Mutating a minibinder against a Mesorhizobium DUF982 protein

The target is a DUF982 domain-containing protein from Mesorhizobium.

Target sequence: MNATTFSSPVFVKDGNCIVREIVSIDGAIDFLEQWPESRRDLIHETALKACYDAHDGYRPVSVVRKAFISFAKRACILEDPTSVVPWIAPSKSGSGTVGV

Starting minibinder: GKKIIIAELENFILEYEDEDDDGLSFRLSLIYRPNGEIVVIFEVDINNYKKAKDALIEFLLYVLEYVDDEDDVDEILDGLADFYDDYLKKKAQ

Folding the sequences together gives this model.
Amino acid sequence: MNATTFSSPVFVKDGNCIVREIVSIDGAIDFLEQWPESRRDLIHETALKACYDAHDGYRPVSVVRKAFISFAKRACILEDPTSVVPWIAPSKSGSGTVGV
Amino acid sequence: GKKIIIAELENFILEYEDEDDDGLSFRLSLIYRPNGEIVVIFEVDINNYKKAKDALIEFLLYVLEYVDDEDDVDEILDGLADFYDDYLKKKAQ
Repeated sequence: MNATTFSSPVFVKDGNCIVREIVSIDGAIDFLEQWPESRRDLIHETALKACYDAHDGYRPVSVVRKAFISFAKRACILEDPTSVVPWIAPSKSGSGTVGV
Repeated sequence: GKKIIIAELENFILEYEDEDDDGLSFRLSLIYRPNGEIVVIFEVDINNYKKAKDALIEFLLYVLEYVDDEDDVDEILDGLADFYDDYLKKKAQ
């Protein structure tokens, strides 16, 4: 795993019908920087600070991921990975195709 | 000064204390008490608004790194963010 990639993706709502997959510090920065200023709070600023610190090499990427998840929870945009791939059958081989 | 319990969890208390009469100093404490014994984990004195917000951000990053229980993390972050918006932000203006 390189120094800028999350241990696993974070899925967030981006608009009415769009779910974005955030996989890295750079992706998190892009999302946080486009967030409306009127909705920015202490948790948004904490997540952005974590991203910048990690981008500069002095904060663990795991902390960035946790901070971003906390932001997404508070903003009510965090998505469960299972809800974004509803047709993956639990008992199948896990190819991710329609193979029922 | 005036003490406010921001969050009270099974083993943690997040507490704010006003340190002087003109409201320029604050203490924020995360108190760990697993068996009734109080252990102060993190404590910061805050002397002005910009330093206060920067210190709160570093405190939250500490919580994110070192507090293992996800529900505890969520409650601490939400409690402090709400307290900041409802009280500290207005007081620091």

All structures and changes in binding described here are computed predictions, and none has been measured.

The first variant puts L61N into the first helix of the starting binder, and it is predicted to weaken binding greatly. L61 rests against the target's T46, A50 and R59, whereas the asparagine variant cannot be placed on the target with any confidence. Asparagine is close to leucine in size, but its amide needs hydrogen-bond partners, and a surface made largely of methyl groups and the aliphatic stem of an arginine probably offers too few. The starting sequence remains the working design.

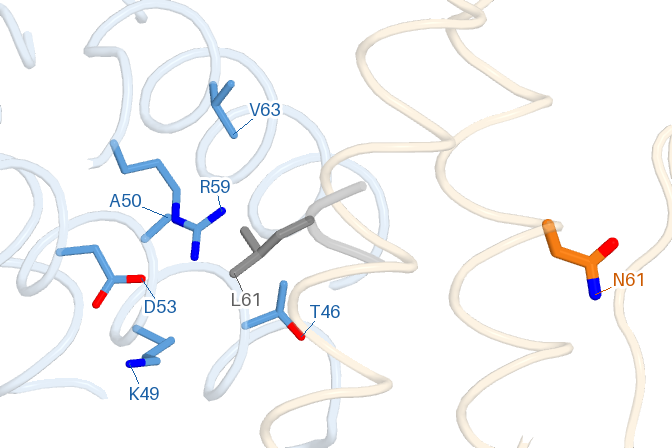
L61N, laid onto the earlier pose, with the old side chain in gray, the new one in orange and target residues including T46, A50 and R59 in blue. Each close-up shows one of several predicted models, with close polar atoms joined by dashes; the discussion ignores those that don't recur across predictions.

E58N, one turn earlier in the same helix, leaves predicted binding about the same. E58 forms a salt bridge with the target's R59 but also lies near the negative charge of the target's D53. The shorter, neutral asparagine has neither interaction and only grazes the target's K49. An attraction and a repulsion disappear together and may roughly cancel. The mutation is not kept.

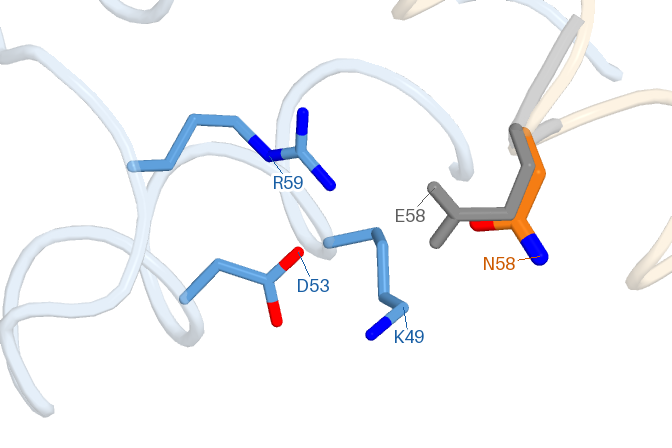
E58N beside target residues K49, D53 and R59.

In the binder's second helix, A81V also has no clear effect on predicted binding. The alanine sits against the target's I43 and R74. Valine keeps R74 and exchanges I43 for the neighboring L42, which the binder's I57 now reaches as well. A modest increase in bulk seems to rearrange the packing without improving it, so A81 stays.

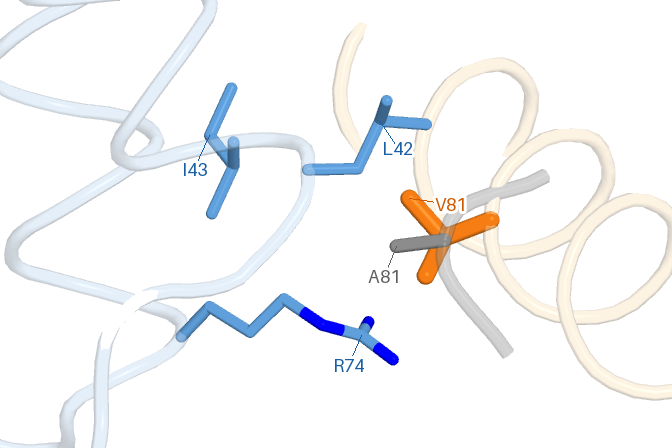
A81V with target residues L42, I43 and R74.

Next door, L80R is predicted to weaken binding by a wide margin. L80 only brushes the target's L42, and the arginine finds no lasting partner on the target, yet the binder shifts its position. Binder D74 loses its packing and salt bridge with target K73, and binder L77 leaves target I43. New contacts from binder I57 to target L42 and from binder D68 to target K66 evidently do not compensate. The leucine may help hold the binder's helices in place, a role that a charged side chain would fill poorly. The working design keeps L80.

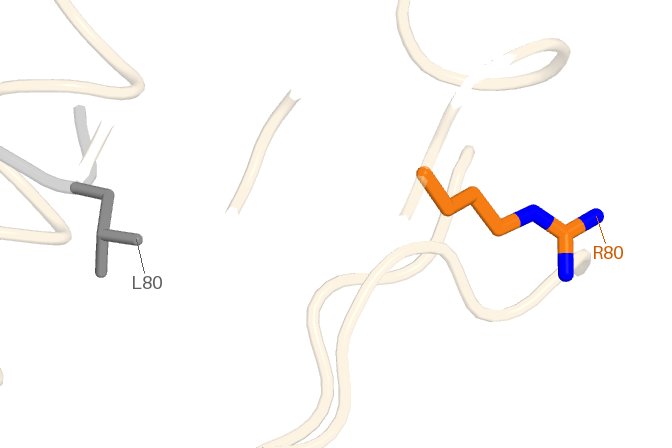
L80R, with the old binder laid onto the new pose and no target residue near enough to draw.

Predicted binding is essentially unchanged by E65H, in the first helix. Glutamate and histidine both lie against the target's V63, which suggests that this contact depends little on the charge or exact shape of the side chain. The variant is set aside.

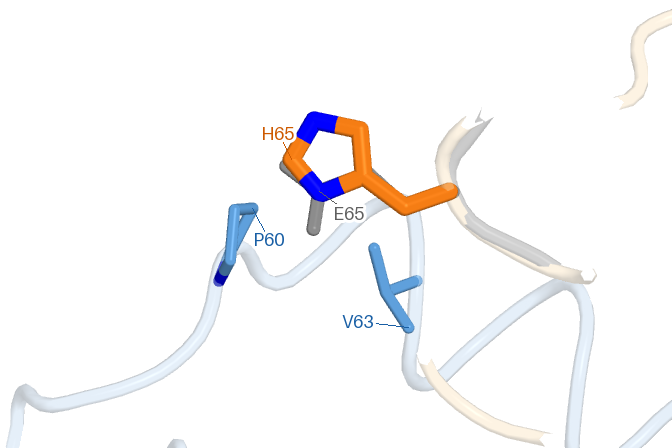
E65H near target residues P60 and V63.

L56M, earlier in that helix, is predicted neither to strengthen nor to weaken binding appreciably. Leucine makes a glancing contact with the target's L42, and the longer, more flexible methionine settles against it more fully. Both are hydrophobic, and the closer fit may be offset by the cost of ordering a flexible chain. L56 is retained.

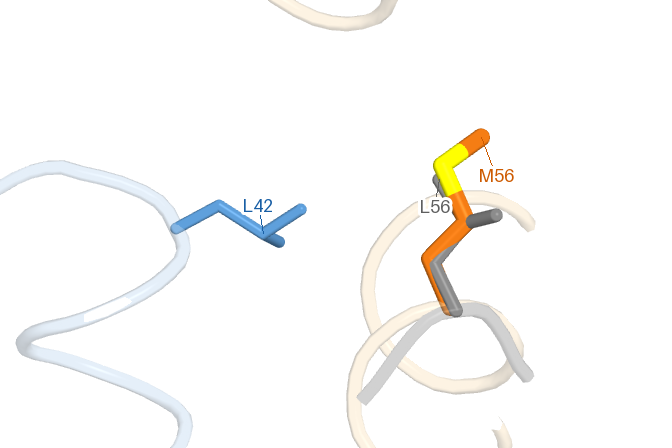
L56M next to target residue L42.

With L64P, late in the first helix, predicted binding again holds about level. L64 contacts the target's K66 and A67 and makes a backbone hydrogen bond to K66. Proline gives up that bond and lies against the target's V63 and K66. Elsewhere, binder I57 reaches target L42, binder D74 hydrogen-bonds to target S70, and binder D85 forms a salt bridge with target R74. Proline usually disrupts a helix, but it may be tolerated this near the end, or the new contacts may cover its cost. It is not carried forward.

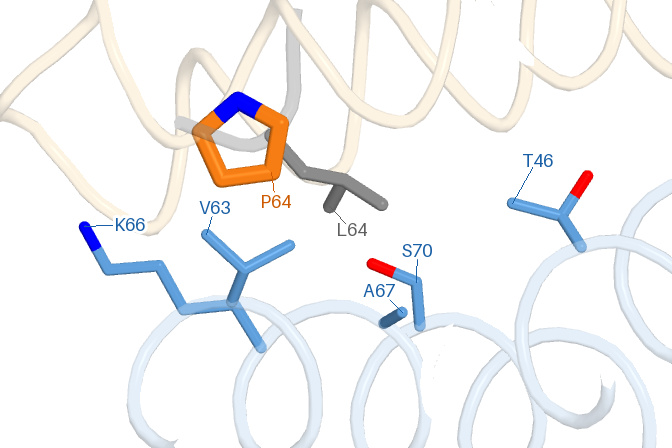
L64P among target residues T46, V63, K66, A67 and S70.

K53A, toward the start of the first helix, is predicted to strengthen binding. The lysine lies along the target's L42 and E45 and forms a salt bridge with E45, while alanine keeps only a light touch on L42. The contacts do not explain the gain. Alanine favors helix formation, and an exposed salt bridge can be worth little once desolvation and lost flexibility are paid for, but these are only possible reasons. The K53A variant becomes the working design.

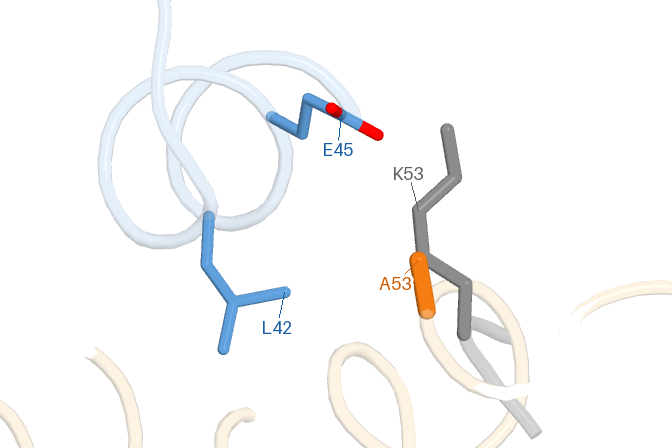
K53A with target residues L42 and E45.

On this new background, L80I in the second helix is predicted to weaken binding. Leucine and isoleucine both just skim the target's L42, so the interface offers no explanation. Isoleucine branches close to the backbone and may fit less well within the binder. Taken with L80R, the result suggests that this position depends on the shape of leucine as well as its hydrophobicity. The mutation is dropped.

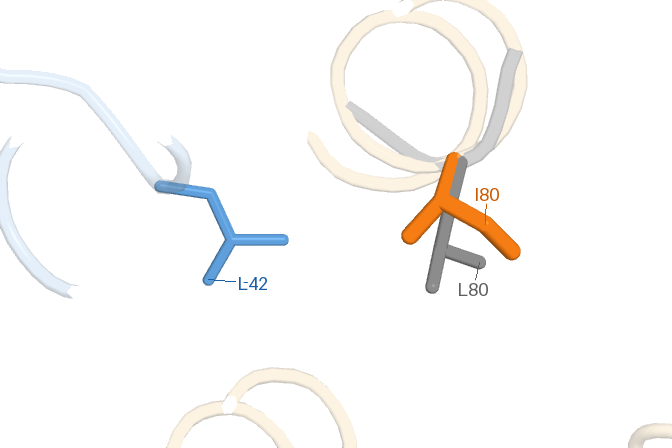
L80I beside target residue L42.

L77W, one turn earlier, makes little difference to predicted binding. Leucine contacts the target's I43, and the much larger indole ring spreads across I43, T46, A67 and S70. Binder L60 also gains a contact with target T46. However, the first helix loses the contacts of L61 with target K49 and of E65 with target V63, along with the backbone hydrogen bond from L64 to target K66. Gains around the ring appear to be paid for nearby, and the working design keeps L77.

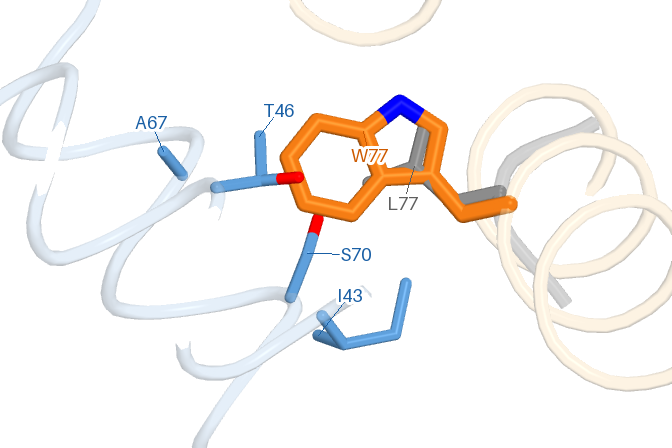
L77W with target residues I43, T46, A67 and S70.

L61R, back in the first helix, is predicted to weaken binding severely. In the working design, L61 nestles among the target's T46, K49, A50 and R59. Arginine abandons that packing for the target's V63 and brings its positive charge close to R59. Binder E58 also loses its salt bridge to target K49, and binder E65 its contact with V63, although binder D85 gains a salt bridge to target R74. Since both a neutral polar residue and a charged one fare so badly, hydrophobic packing at position 61 is probably central to the interface. L61 stays.

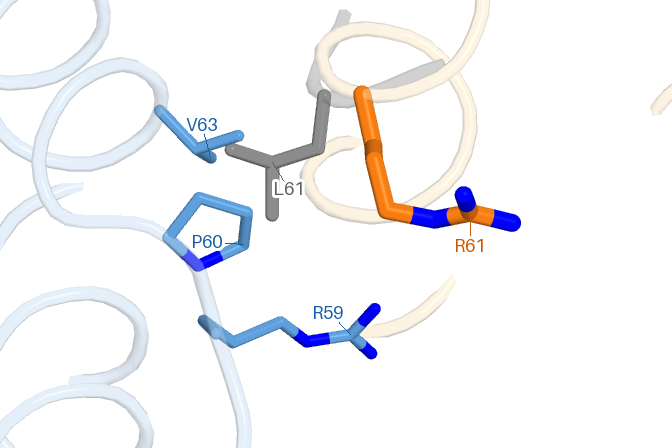
L61R, with the old binder laid onto the new pose, near target residues R59, P60 and V63.

The first-helix mutation E58Q brings no real change in predicted binding. In the current working design, E58 makes salt bridges with the target's K49 and R59 while still lying near its D53. Glutamine has almost the same shape but no charge, and it makes only faint contact with K49 and R59. As with E58N, the charge seems to bring little net benefit over this mixed patch. The variant is not adopted.

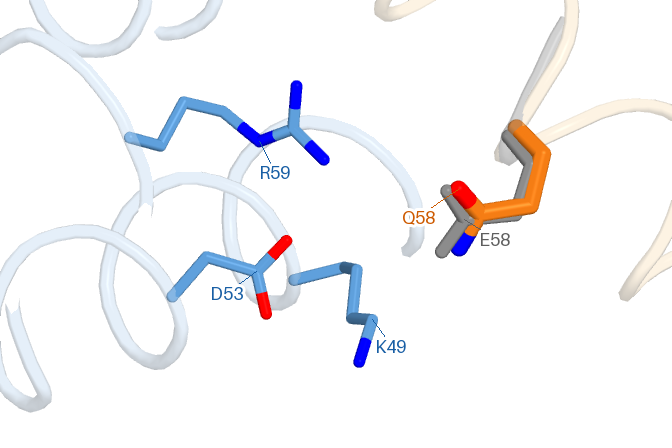
E58Q beside target residues K49, D53 and R59.

A81F, in the second helix, is predicted to weaken binding. Here the alanine contacts the target's L42 and I43, and phenylalanine keeps both while adding R74. The binder's neighboring D82 loses its salt bridge to that arginine, although binder D68 gains one with target K66. Valine was tolerated earlier, so the site seems to have some spare room, but an aromatic ring may be large enough to disturb the pairing with R74. Alanine is kept.

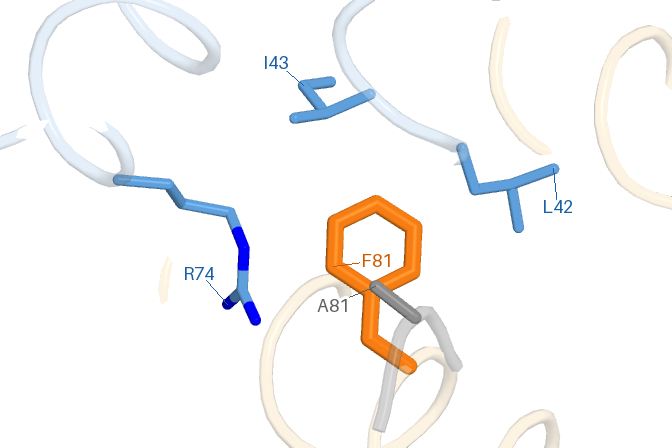
A81F with target residues L42, I43 and R74.

Weaker binding is also predicted for D82W, at the adjacent position. The aspartate forms a salt bridge with the target's R74, and tryptophan makes no persistent contact with the target in return. The lost ion pair is the simplest explanation and agrees with A81F, though leaving a large hydrophobic ring without a partner may add to the cost. D82 remains in the working design.

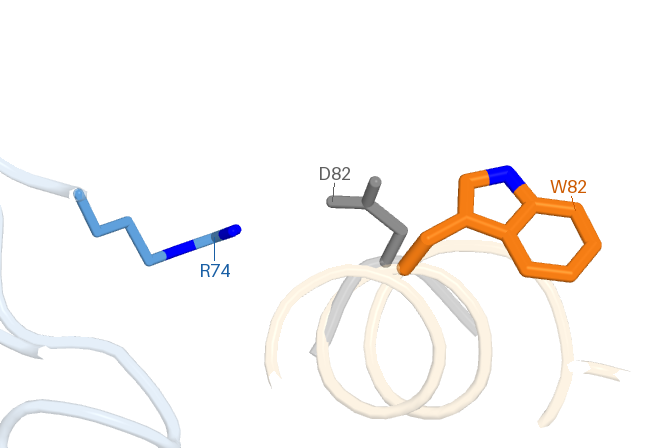
D82W and target residue R74.

Farther along the second helix, Y84Q leaves predicted binding much as it was. The tyrosine ring leans on the target's L42. Glutamine hardly reaches that residue, but the binder's L80 now packs against it, which may make up the difference. An aromatic ring appears dispensable here, but with nothing gained the mutation is not kept.

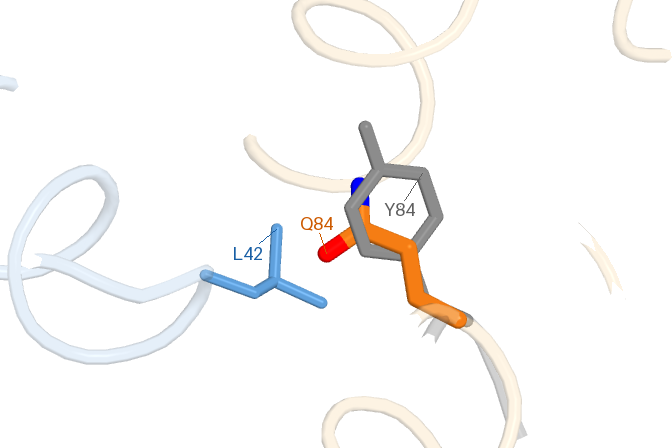
Y84Q next to target residue L42.

D74A, earlier in the second helix, is predicted to strengthen binding. The aspartate lies against the target's K73 and forms a salt bridge with it. Alanine gives up the charge, stays in contact with K73 and also meets the target's S70. Salt bridges appear elsewhere, from binder K51 to target E45, binder E65 to target R59 and binder E70 to target R65. Meanwhile, binder E58 loses its bridges to target K49 and R59 and its closeness to target D53. A small, helix-favoring residue may let the binder seat itself better, though the local effect cannot be separated from the rearranged charge pairs. The mutation joins the working design.

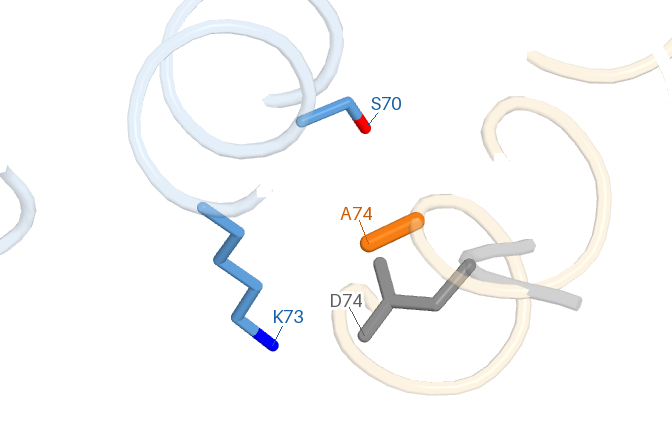
D74A with target residues S70 and K73.

The best design overall carries K53A and D74A. It is predicted to bind more strongly than the starting minibinder, and its interface is modelled with confidence.

Final sequence: GKKIIIAELENFILEYEDEDDDGLSFRLSLIYRPNGEIVVIFEVDINNYKKAADALIEFLLYVLEYVDDEDDVAEILDGLADFYDDYLKKKAQ

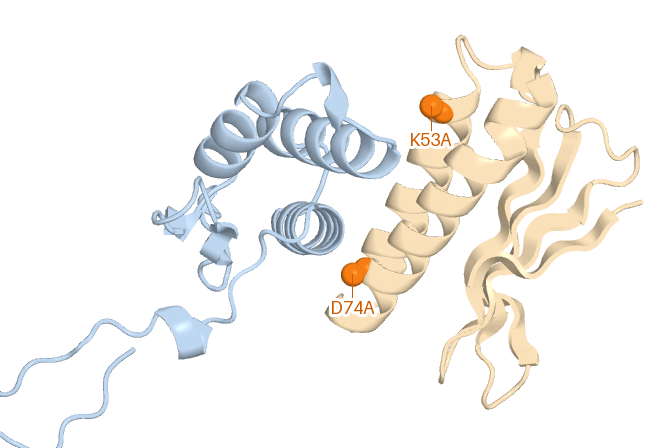
The whole final complex, with the target in pale blue, the binder in pale orange and the side chains changed by K53A and D74A as orange spheres.

Against this target, the predictions favor a pair of helices with a hydrophobic face and charged edges. The clearest anchor is the binder's L61, set against the target's T46, A50 and R59, where leucine is strongly preferred to the polar and charged replacements tried. It is flanked by binder I57, on target E45, T46 and K49, and by binder L64, on target V63, K66 and A67. The target's L42 and I43 are covered by the binder's L56, L60, L77, L80, A81 and Y84. Within that group, position 80 favors leucine even when its direct contact is slight, and position 81 favors a small side chain such as alanine or valine.

Around the edges, the predictions favor acidic residues facing the target's R74, supplied by the binder's D78, D82 and D85, although only D82 was tested. Alanine is preferred to the original charged residues at binder positions 53 and 74, so a modelled salt bridge is not always worth keeping. Binder positions 56, 58, 64, 65, 77 and 84 accept the substitutions tried without a predicted gain. The changes to avoid are polarity or positive charge at 61, arginine or isoleucine at 80, a bulky ring at 81, and trading the acid at 82 for a large hydrophobic side chain.